# Side chains at a minibinder interface with an Hsp90 activator homologue domain

The target is an Activator of Hsp90 ATPase homologue 1/2-like C-terminal domain-containing protein from Nocardioidaceae.

Target sequence: MKNTTDTLTIETPGTHAITVSREFDAPVDKVYRAMTDPELIARWMGPRYLTNTEMTHEPRHGGTWSLVQRDPDGNEYAFRGVVHGEPTPELSMRTFEWMGMPGHVSFETLRLVDLGDGRSRADSVTVFTSTEDRDGMASSGMDVGVREGYERLDEILATL

Starting binder, 63 residues: SSREKLKKYVESLKEHGYEDEAEFLINAAKRVFGYDEDELDKVSEEEYDYIMYLYLKANNLFF

Predicted structure:
Amino acid sequence: MKNTTDTLTIETPGTHAITVSREFDAPVDKVYRAMTDPELIARWMGPRYLTNTEMTHEPRHGGTWSLVQRDPDGNEYAFRGVVHGEPTPELSMRTFEWMGMPGHVSFETLRLVDLGDGRSRADSVTVFTSTEDRDGMASSGMDVGVREGYERLDEILATL
Amino acid sequence: SSREKLKKYVESLKEHGYEDEAEFLINAAKRVFGYDEDELDKVSEEEYDYIMYLYLKANNLFF
Repeated sequence: MKNTTDTLTIETPGTHAITVSREFDAPVDKVYRAMTDPELIARWMGPRYLTNTEMTHEPRHGGTWSLVQRDPDGNEYAFRGVVHGEPTPELSMRTFEWMGMPGHVSFETLRLVDLGDGRSRADSVTVFTSTEDRDGMASSGMDVGVREGYERLDEILATL
Repeated sequence: SSREKLKKYVESLKEHGYEDEAEFLINAAKRVFGYDEDELDKVSEEEYDYIMYLYLKANNLFF
């Protein structure tokens, strides 16, 4: 049995970008569904300490998305963005902003690649508006959070 | 008067059993701003917001 967690690659090309690549033991259509269906996203997205309480997603050019997460003390963390271009499994693009740090916007692209035999790869690129945000994220220990998040996604995919 | 926000948040994570997320915040404070774990009560409100930004983004990054 292939261990998909060994396929995580994080790179920092140039001064403003972070790329993440990871293979999944699931076909493209299941991975895309788990990444775009609000009911599935609510089960794996975000830190385990937070509960996803609101999720909206208009998967069309110019559509918006929003997410609210709540901690056990009732503090809320709100995120929003805009979908750019018509999303497909081969290319989906959107902005990301946490409303607690207004103006710290990133542009995210996702490409899903069919590897055959019921397997796929997710290739993401995040472009930050400043070198400080890119470097802060790259040095934050984000690799641990990304790895754990995709391991939770593996669990969801196994049920589809 | 908000200099204890990060310390209290880390304590709450540990109390709820989320040691891995608490460790993320502790390590981010160290790697980005140079705070040791026993200095979390010195983290400013602005530094706290930035550490939270990193934590929230890193855990919502993978799509």

The site is a largely hydrophobic cleft between the target's strands and helices. The binder lays helix 3 along it, against target Y77, F79, F96, W98 and M137, and its C-terminal tail continues inward. At the rim, binder helix 1 and the following loop gather around target Y49, while helix 2 passes target S140.

Nothing here rests on a binding measurement: every structure and every effect is predicted. Each variant makes one swap in the running best, initially the starting binder, and is compared with it.

## Helix 3 and the tail

With L54->S in helix 3, the binder is predicted to bind much more weakly. Leucine rests against target G136, M137 and S140, which the short, polar serine hardly reaches. Farther away, binder E21 loses its hydrogen bonds to the backbone of target R48 and Y49. The likely lesson is that position 54 needs nonpolar bulk to seat the helix.

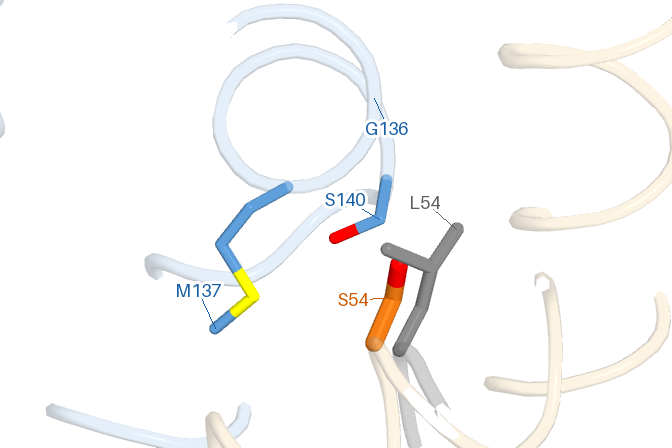
L54->S beside target G136, M137 and S140, with the old side chain gray, the new one orange and target residues blue. Dashes in these pictures mark polar contacts in a single prediction; the description keeps to bonds found in a majority of the models.

F63->M, at the tip of the tail, leaves predicted affinity about the same. Phenylalanine lies against target R94. The flexible methionine keeps that contact, adds a backbone hydrogen bond to it, and reaches target I41, M45, W65 and L67. Extra contacts evidently need not bring a gain, and the swap is not kept.

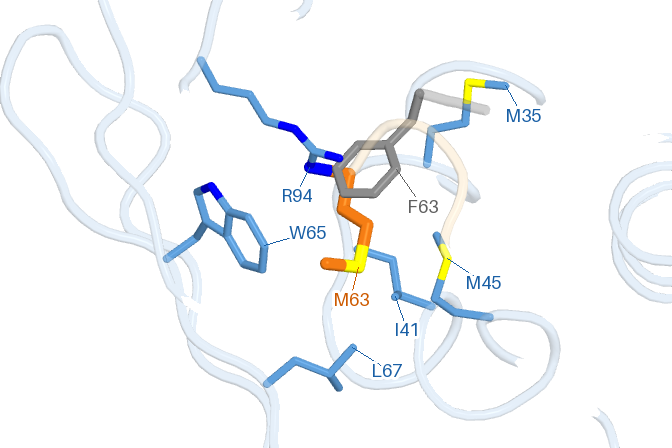
F63->M near target I41, M45, W65, L67 and R94, with the old binder laid onto the new pose.

The modelled interaction is also essentially unchanged by A58->Y, late in helix 3. Alanine touches target M142, whereas tyrosine lies against target P47 and G145 and hydrogen-bonds to E148. Its binder neighbour N59, however, loses a backbone hydrogen bond to target G46. Gains and losses may cancel, and alanine stays.

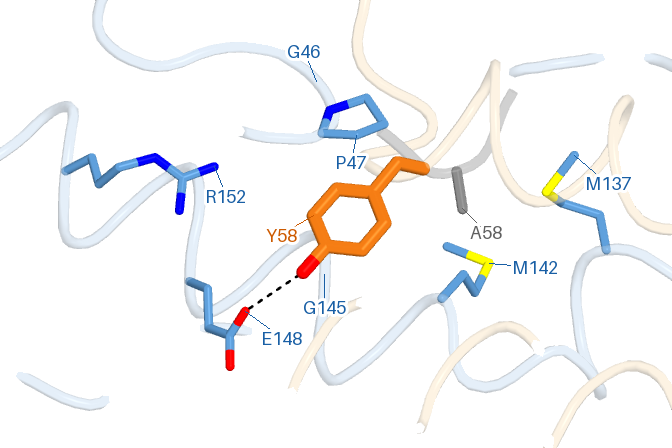
A58->Y among target G46, P47, M142, G145 and E148.

Y50->A, earlier in the same helix, sharply decreases predicted affinity. Tyrosine leans on target M101 and hydrogen-bonds to target D133 and the backbone of E132. The alanine variant cannot be placed reliably on the target, so its contacts are unknown. A methyl group offers neither a ring nor a hydroxyl, and losing both plausibly removes an anchor.

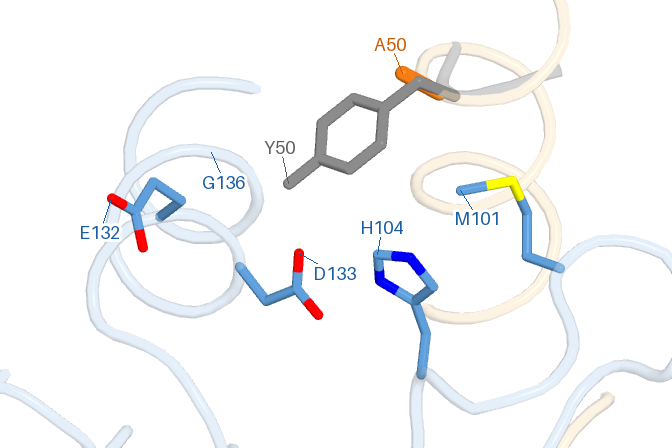
Y50->A near target M101, E132 and D133, with the variant laid onto the earlier design's pose.

## Helices 1 and 2

After L13->W in helix 1, the modelled interaction gets much weaker. Like leucine, tryptophan sits against target Y49, and it even adds a hydrogen bond. But binder Y9 and H16 lose their contact with that tyrosine, and binder S12 switches its hydrogen bond from it to target D73. The large ring probably crowds a cradle that these side chains form together.

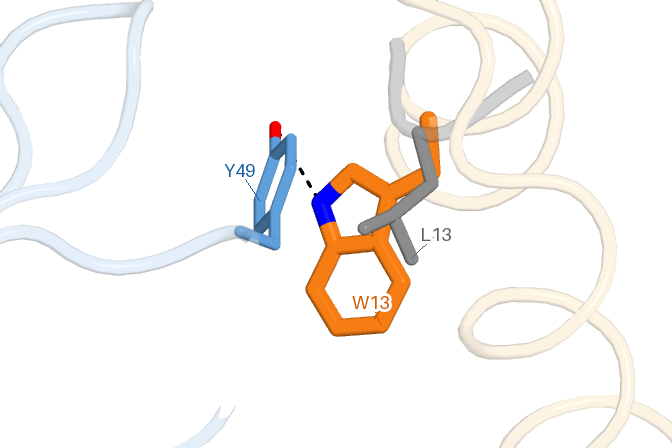
L13->W next to target Y49.

The variant with A28->F, in helix 2, is predicted to bind far more weakly. Alanine only grazes target S140, and with phenylalanine no dependable binding arrangement emerges. A clash is a reasonable guess, since a position with little contact can still have little room.

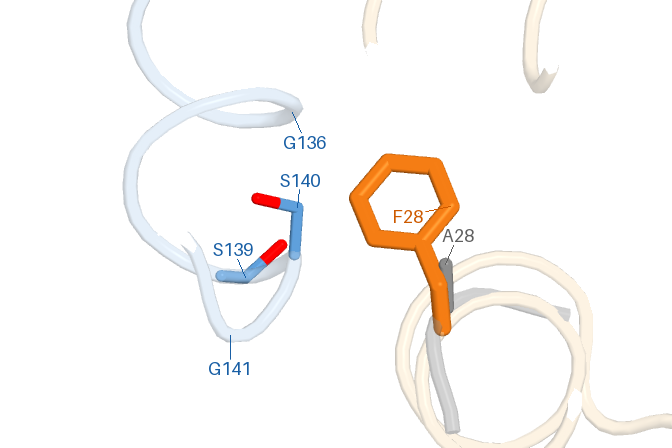
A28->F near target S139, S140 and G141, with the variant laid onto the earlier design's pose.

## The inner cleft

Predicted affinity holds roughly steady with F62->I in the tail. Phenylalanine contacts target W44, M45, V146, G149 and Y150, while isoleucine merely brushes target M35 and M45. The contacts do not explain why this costs so little. Phenylalanine remains in the running best.

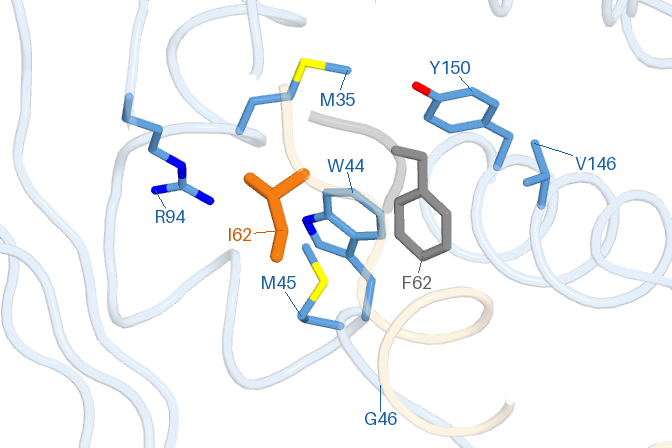
F62->I among target M35, W44, M45, V146 and Y150.

L56->E, in helix 3, makes the modelled interaction far weaker. Glutamate lies against the same target rings as leucine: Y77, F79 and W98. Burying a carboxylate there means stripping away its water without supplying an opposite charge, which probably accounts for the decline. Binder E21 also loses its hold on target P47 and Y49.

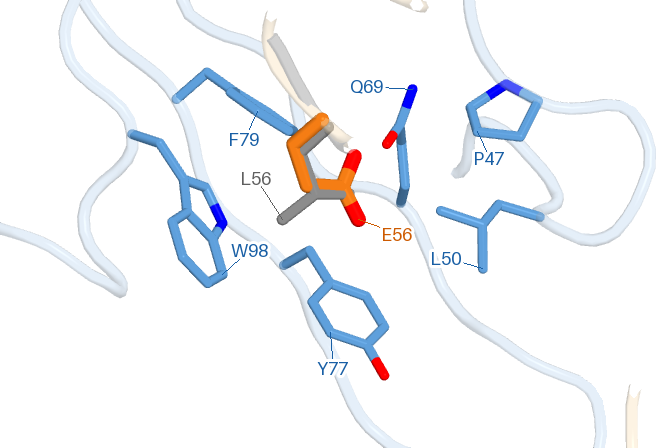
L56->E facing target Y77, F79 and W98.

With L61->W at the start of the tail, predicted affinity increases. Leucine touches target T126 and M142. Tryptophan keeps both and extends to target I18, V20, M137 and V146, while binder A58 gains a backbone hydrogen bond to V146. The broad ring appears to fill hydrophobic space that leucine leaves empty. This variant becomes the running best.

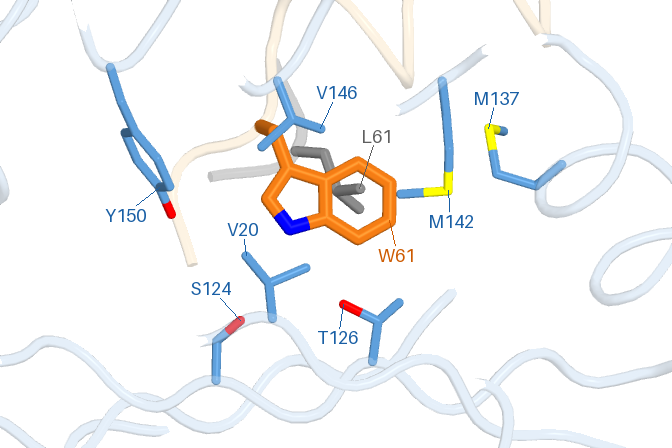
L61->W among target V20, T126, M137, M142 and V146.

Made alongside W61, F63->M has no appreciable effect on predicted affinity. Here the phenylalanine lies across target S92, R94, E108, T109 and L110, with a backbone hydrogen bond to target S124. Methionine keeps only a light touch on R94 and E108. Such indifference suggests that the tip of the tail contributes little, and F63 stays.

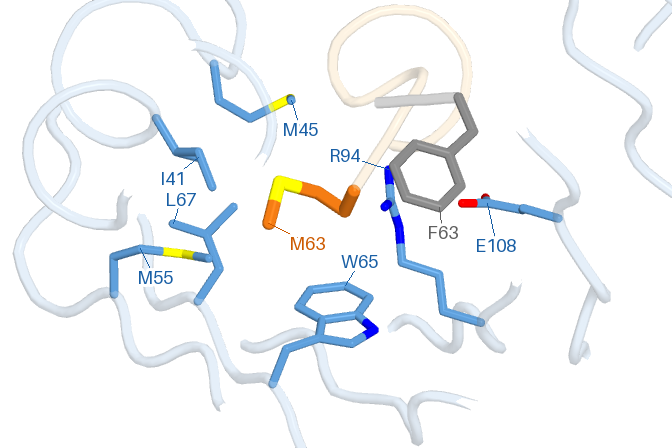
F63->M near target R94 and E108, with the old binder laid onto the new pose.

## The cleft walls, the rim and the tail

Back in helix 3, the L54->F variant is predicted to bind about as tightly as the running best. Phenylalanine covers the same target G136, M137 and S140 as leucine. Binder A28 and V32 gain contact with S140, but binder Y50 loses its hydrogen bond to target E132, and binder Y53 leaves target H104 and M137. Taken with the serine result, this suggests that leucine already supplies enough nonpolar bulk, and it is retained.

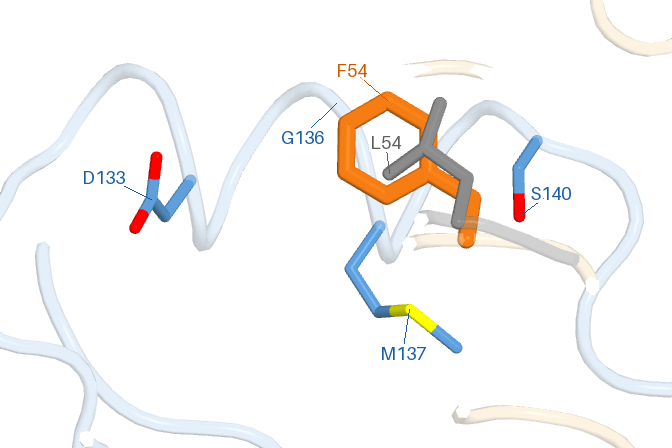
L54->F against target G136, M137 and S140.

A large decrease in predicted affinity follows M52->D, also in helix 3. Methionine rests on target Y77 and W98, but the aspartate variant yields no trustworthy complex. Aspartate is short, charged and a poor helix former, so it could harm both the packing against these rings and the helix itself.

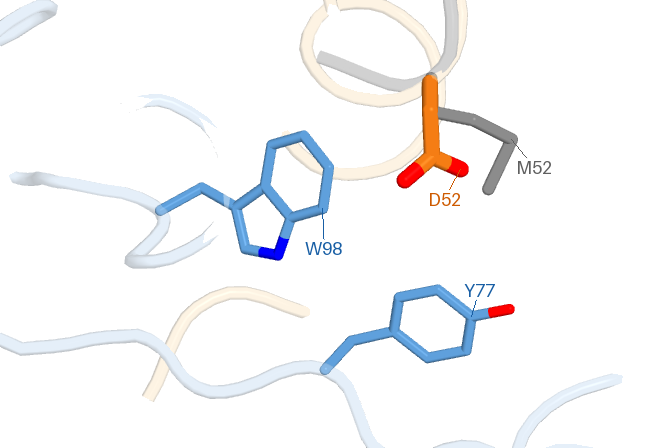
M52->D near target Y77 and W98, with the variant laid onto the earlier design's pose.

Y18->W, in the loop after helix 1, leaves the modelled interaction about as strong as before. Either ring lies against target R48 and Y49, and the larger one finds no new partner. An aromatic face seems sufficient here, and tyrosine is kept.

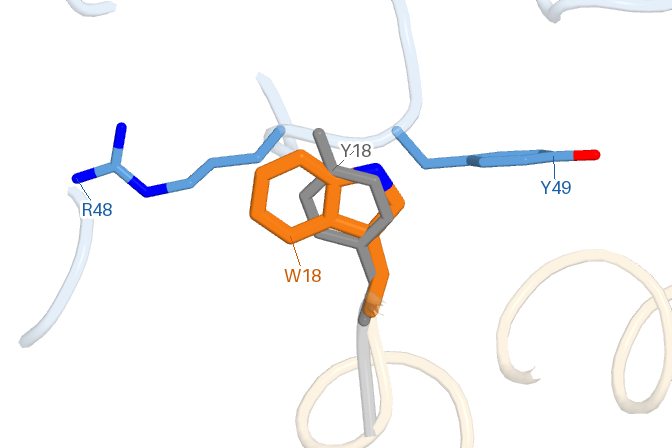
Y18->W beside target R48 and Y49.

The binder carrying L56->Y in helix 3 is predicted to bind more weakly. Tyrosine keeps leucine's contacts with target Y77, F79 and W98 and adds target L50. At the rim, though, binder S12 loses its hydrogen bond to target Y49, binder H16 leaves that ring, and binder Y18 leaves target R48. The extra bulk may shift the binder. With the glutamate result, this points to a spot suited to a moderately sized, nonpolar side chain.

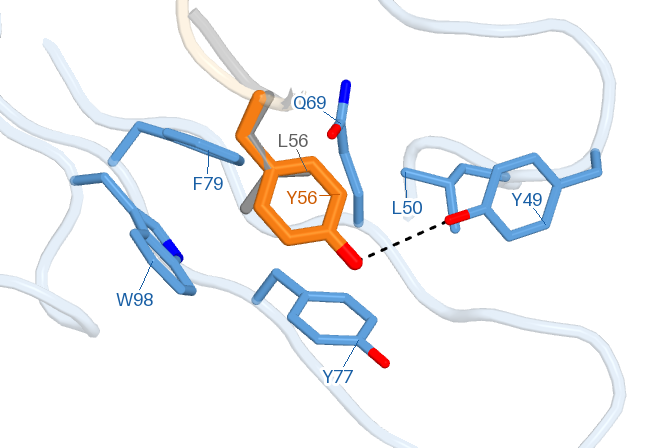
L56->Y among target Y49, L50, Y77, F79 and W98.

The modelled interaction gets stronger with L13->V in helix 1. Valine still touches target Y49, and binder S12 now nestles against that tyrosine as well as hydrogen-bonding to it. The change in contacts is small, but a compact side chain may let the cradle close more snugly, where tryptophan disrupts it. V13 joins W61 in the running best.

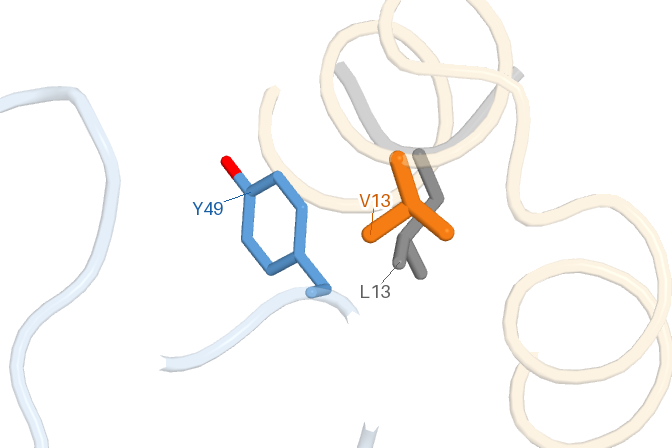
L13->V next to target Y49.

With V13 and W61 in place, F63->M leaves predicted affinity essentially level. Phenylalanine contacts target S92, R94, E108 and L110, with backbone hydrogen bonds to target S124 and Y150. Methionine instead settles against target M45, W65, L67 and F96, its backbone bonding to R94. The tail seems to have several comparable arrangements, and the swap is not carried forward.

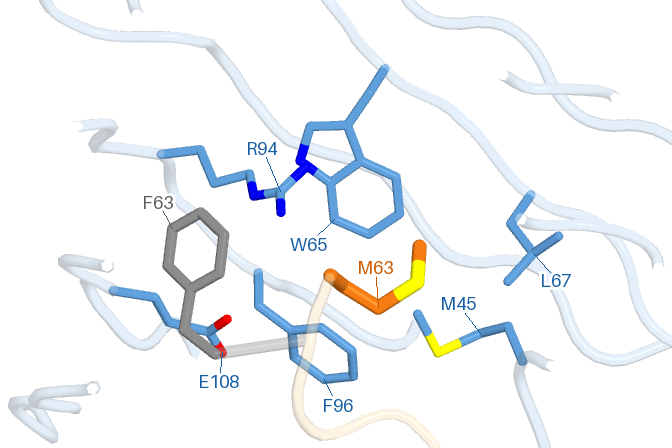
F63->M among target M45, W65, L67, R94 and F96, with the old binder laid onto the new pose.

## What the target wants from a binder

The best design overall carries L61->W and L13->V. It is predicted to bind more tightly than the starting binder, and its interface is modelled with confidence.

Final binder: SSREKLKKYVESVKEHGYEDEAEFLINAAKRVFGYDEDELDKVSEEEYDYIMYLYLKANNWFF

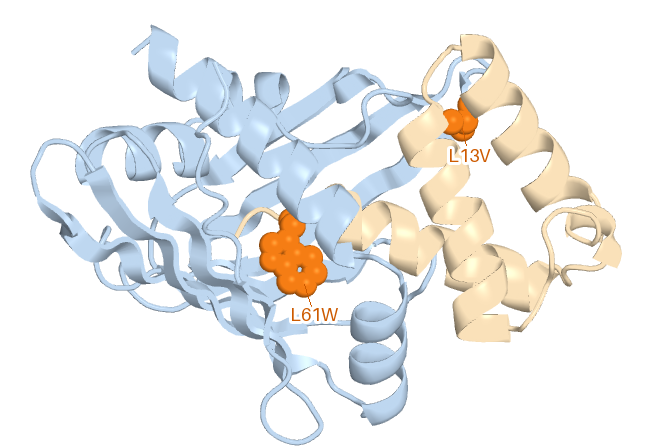
The whole final complex, with the target pale blue, the binder pale orange and the side chains that differ from the start as orange spheres.

The predictions favor a well-packed helix 3 as the core of the interface. That means tyrosine at binder position 50, bonding to target E132 and D133, methionine at 52 and leucine at 56 against the target's aromatic wall, and leucine or phenylalanine at 54. Binder Y53, K57 with its salt bridge to target E108, and the backbone bonds of E21 also contribute contacts, though no swap tests them.

Size has to be matched locally. The predictions favor a large tryptophan at 61, deep in the hydrophobic cleft, but a compact valine at 13, beside target Y49. Positions 18, 58, 62 and 63 tolerate the alternatives tried without gaining from them.

They disfavor acidic side chains at 52 and 56, small residues at 50 and 54, and bulky rings at 13, 28 and 56. A new contact is best judged together with what it displaces elsewhere in the interface.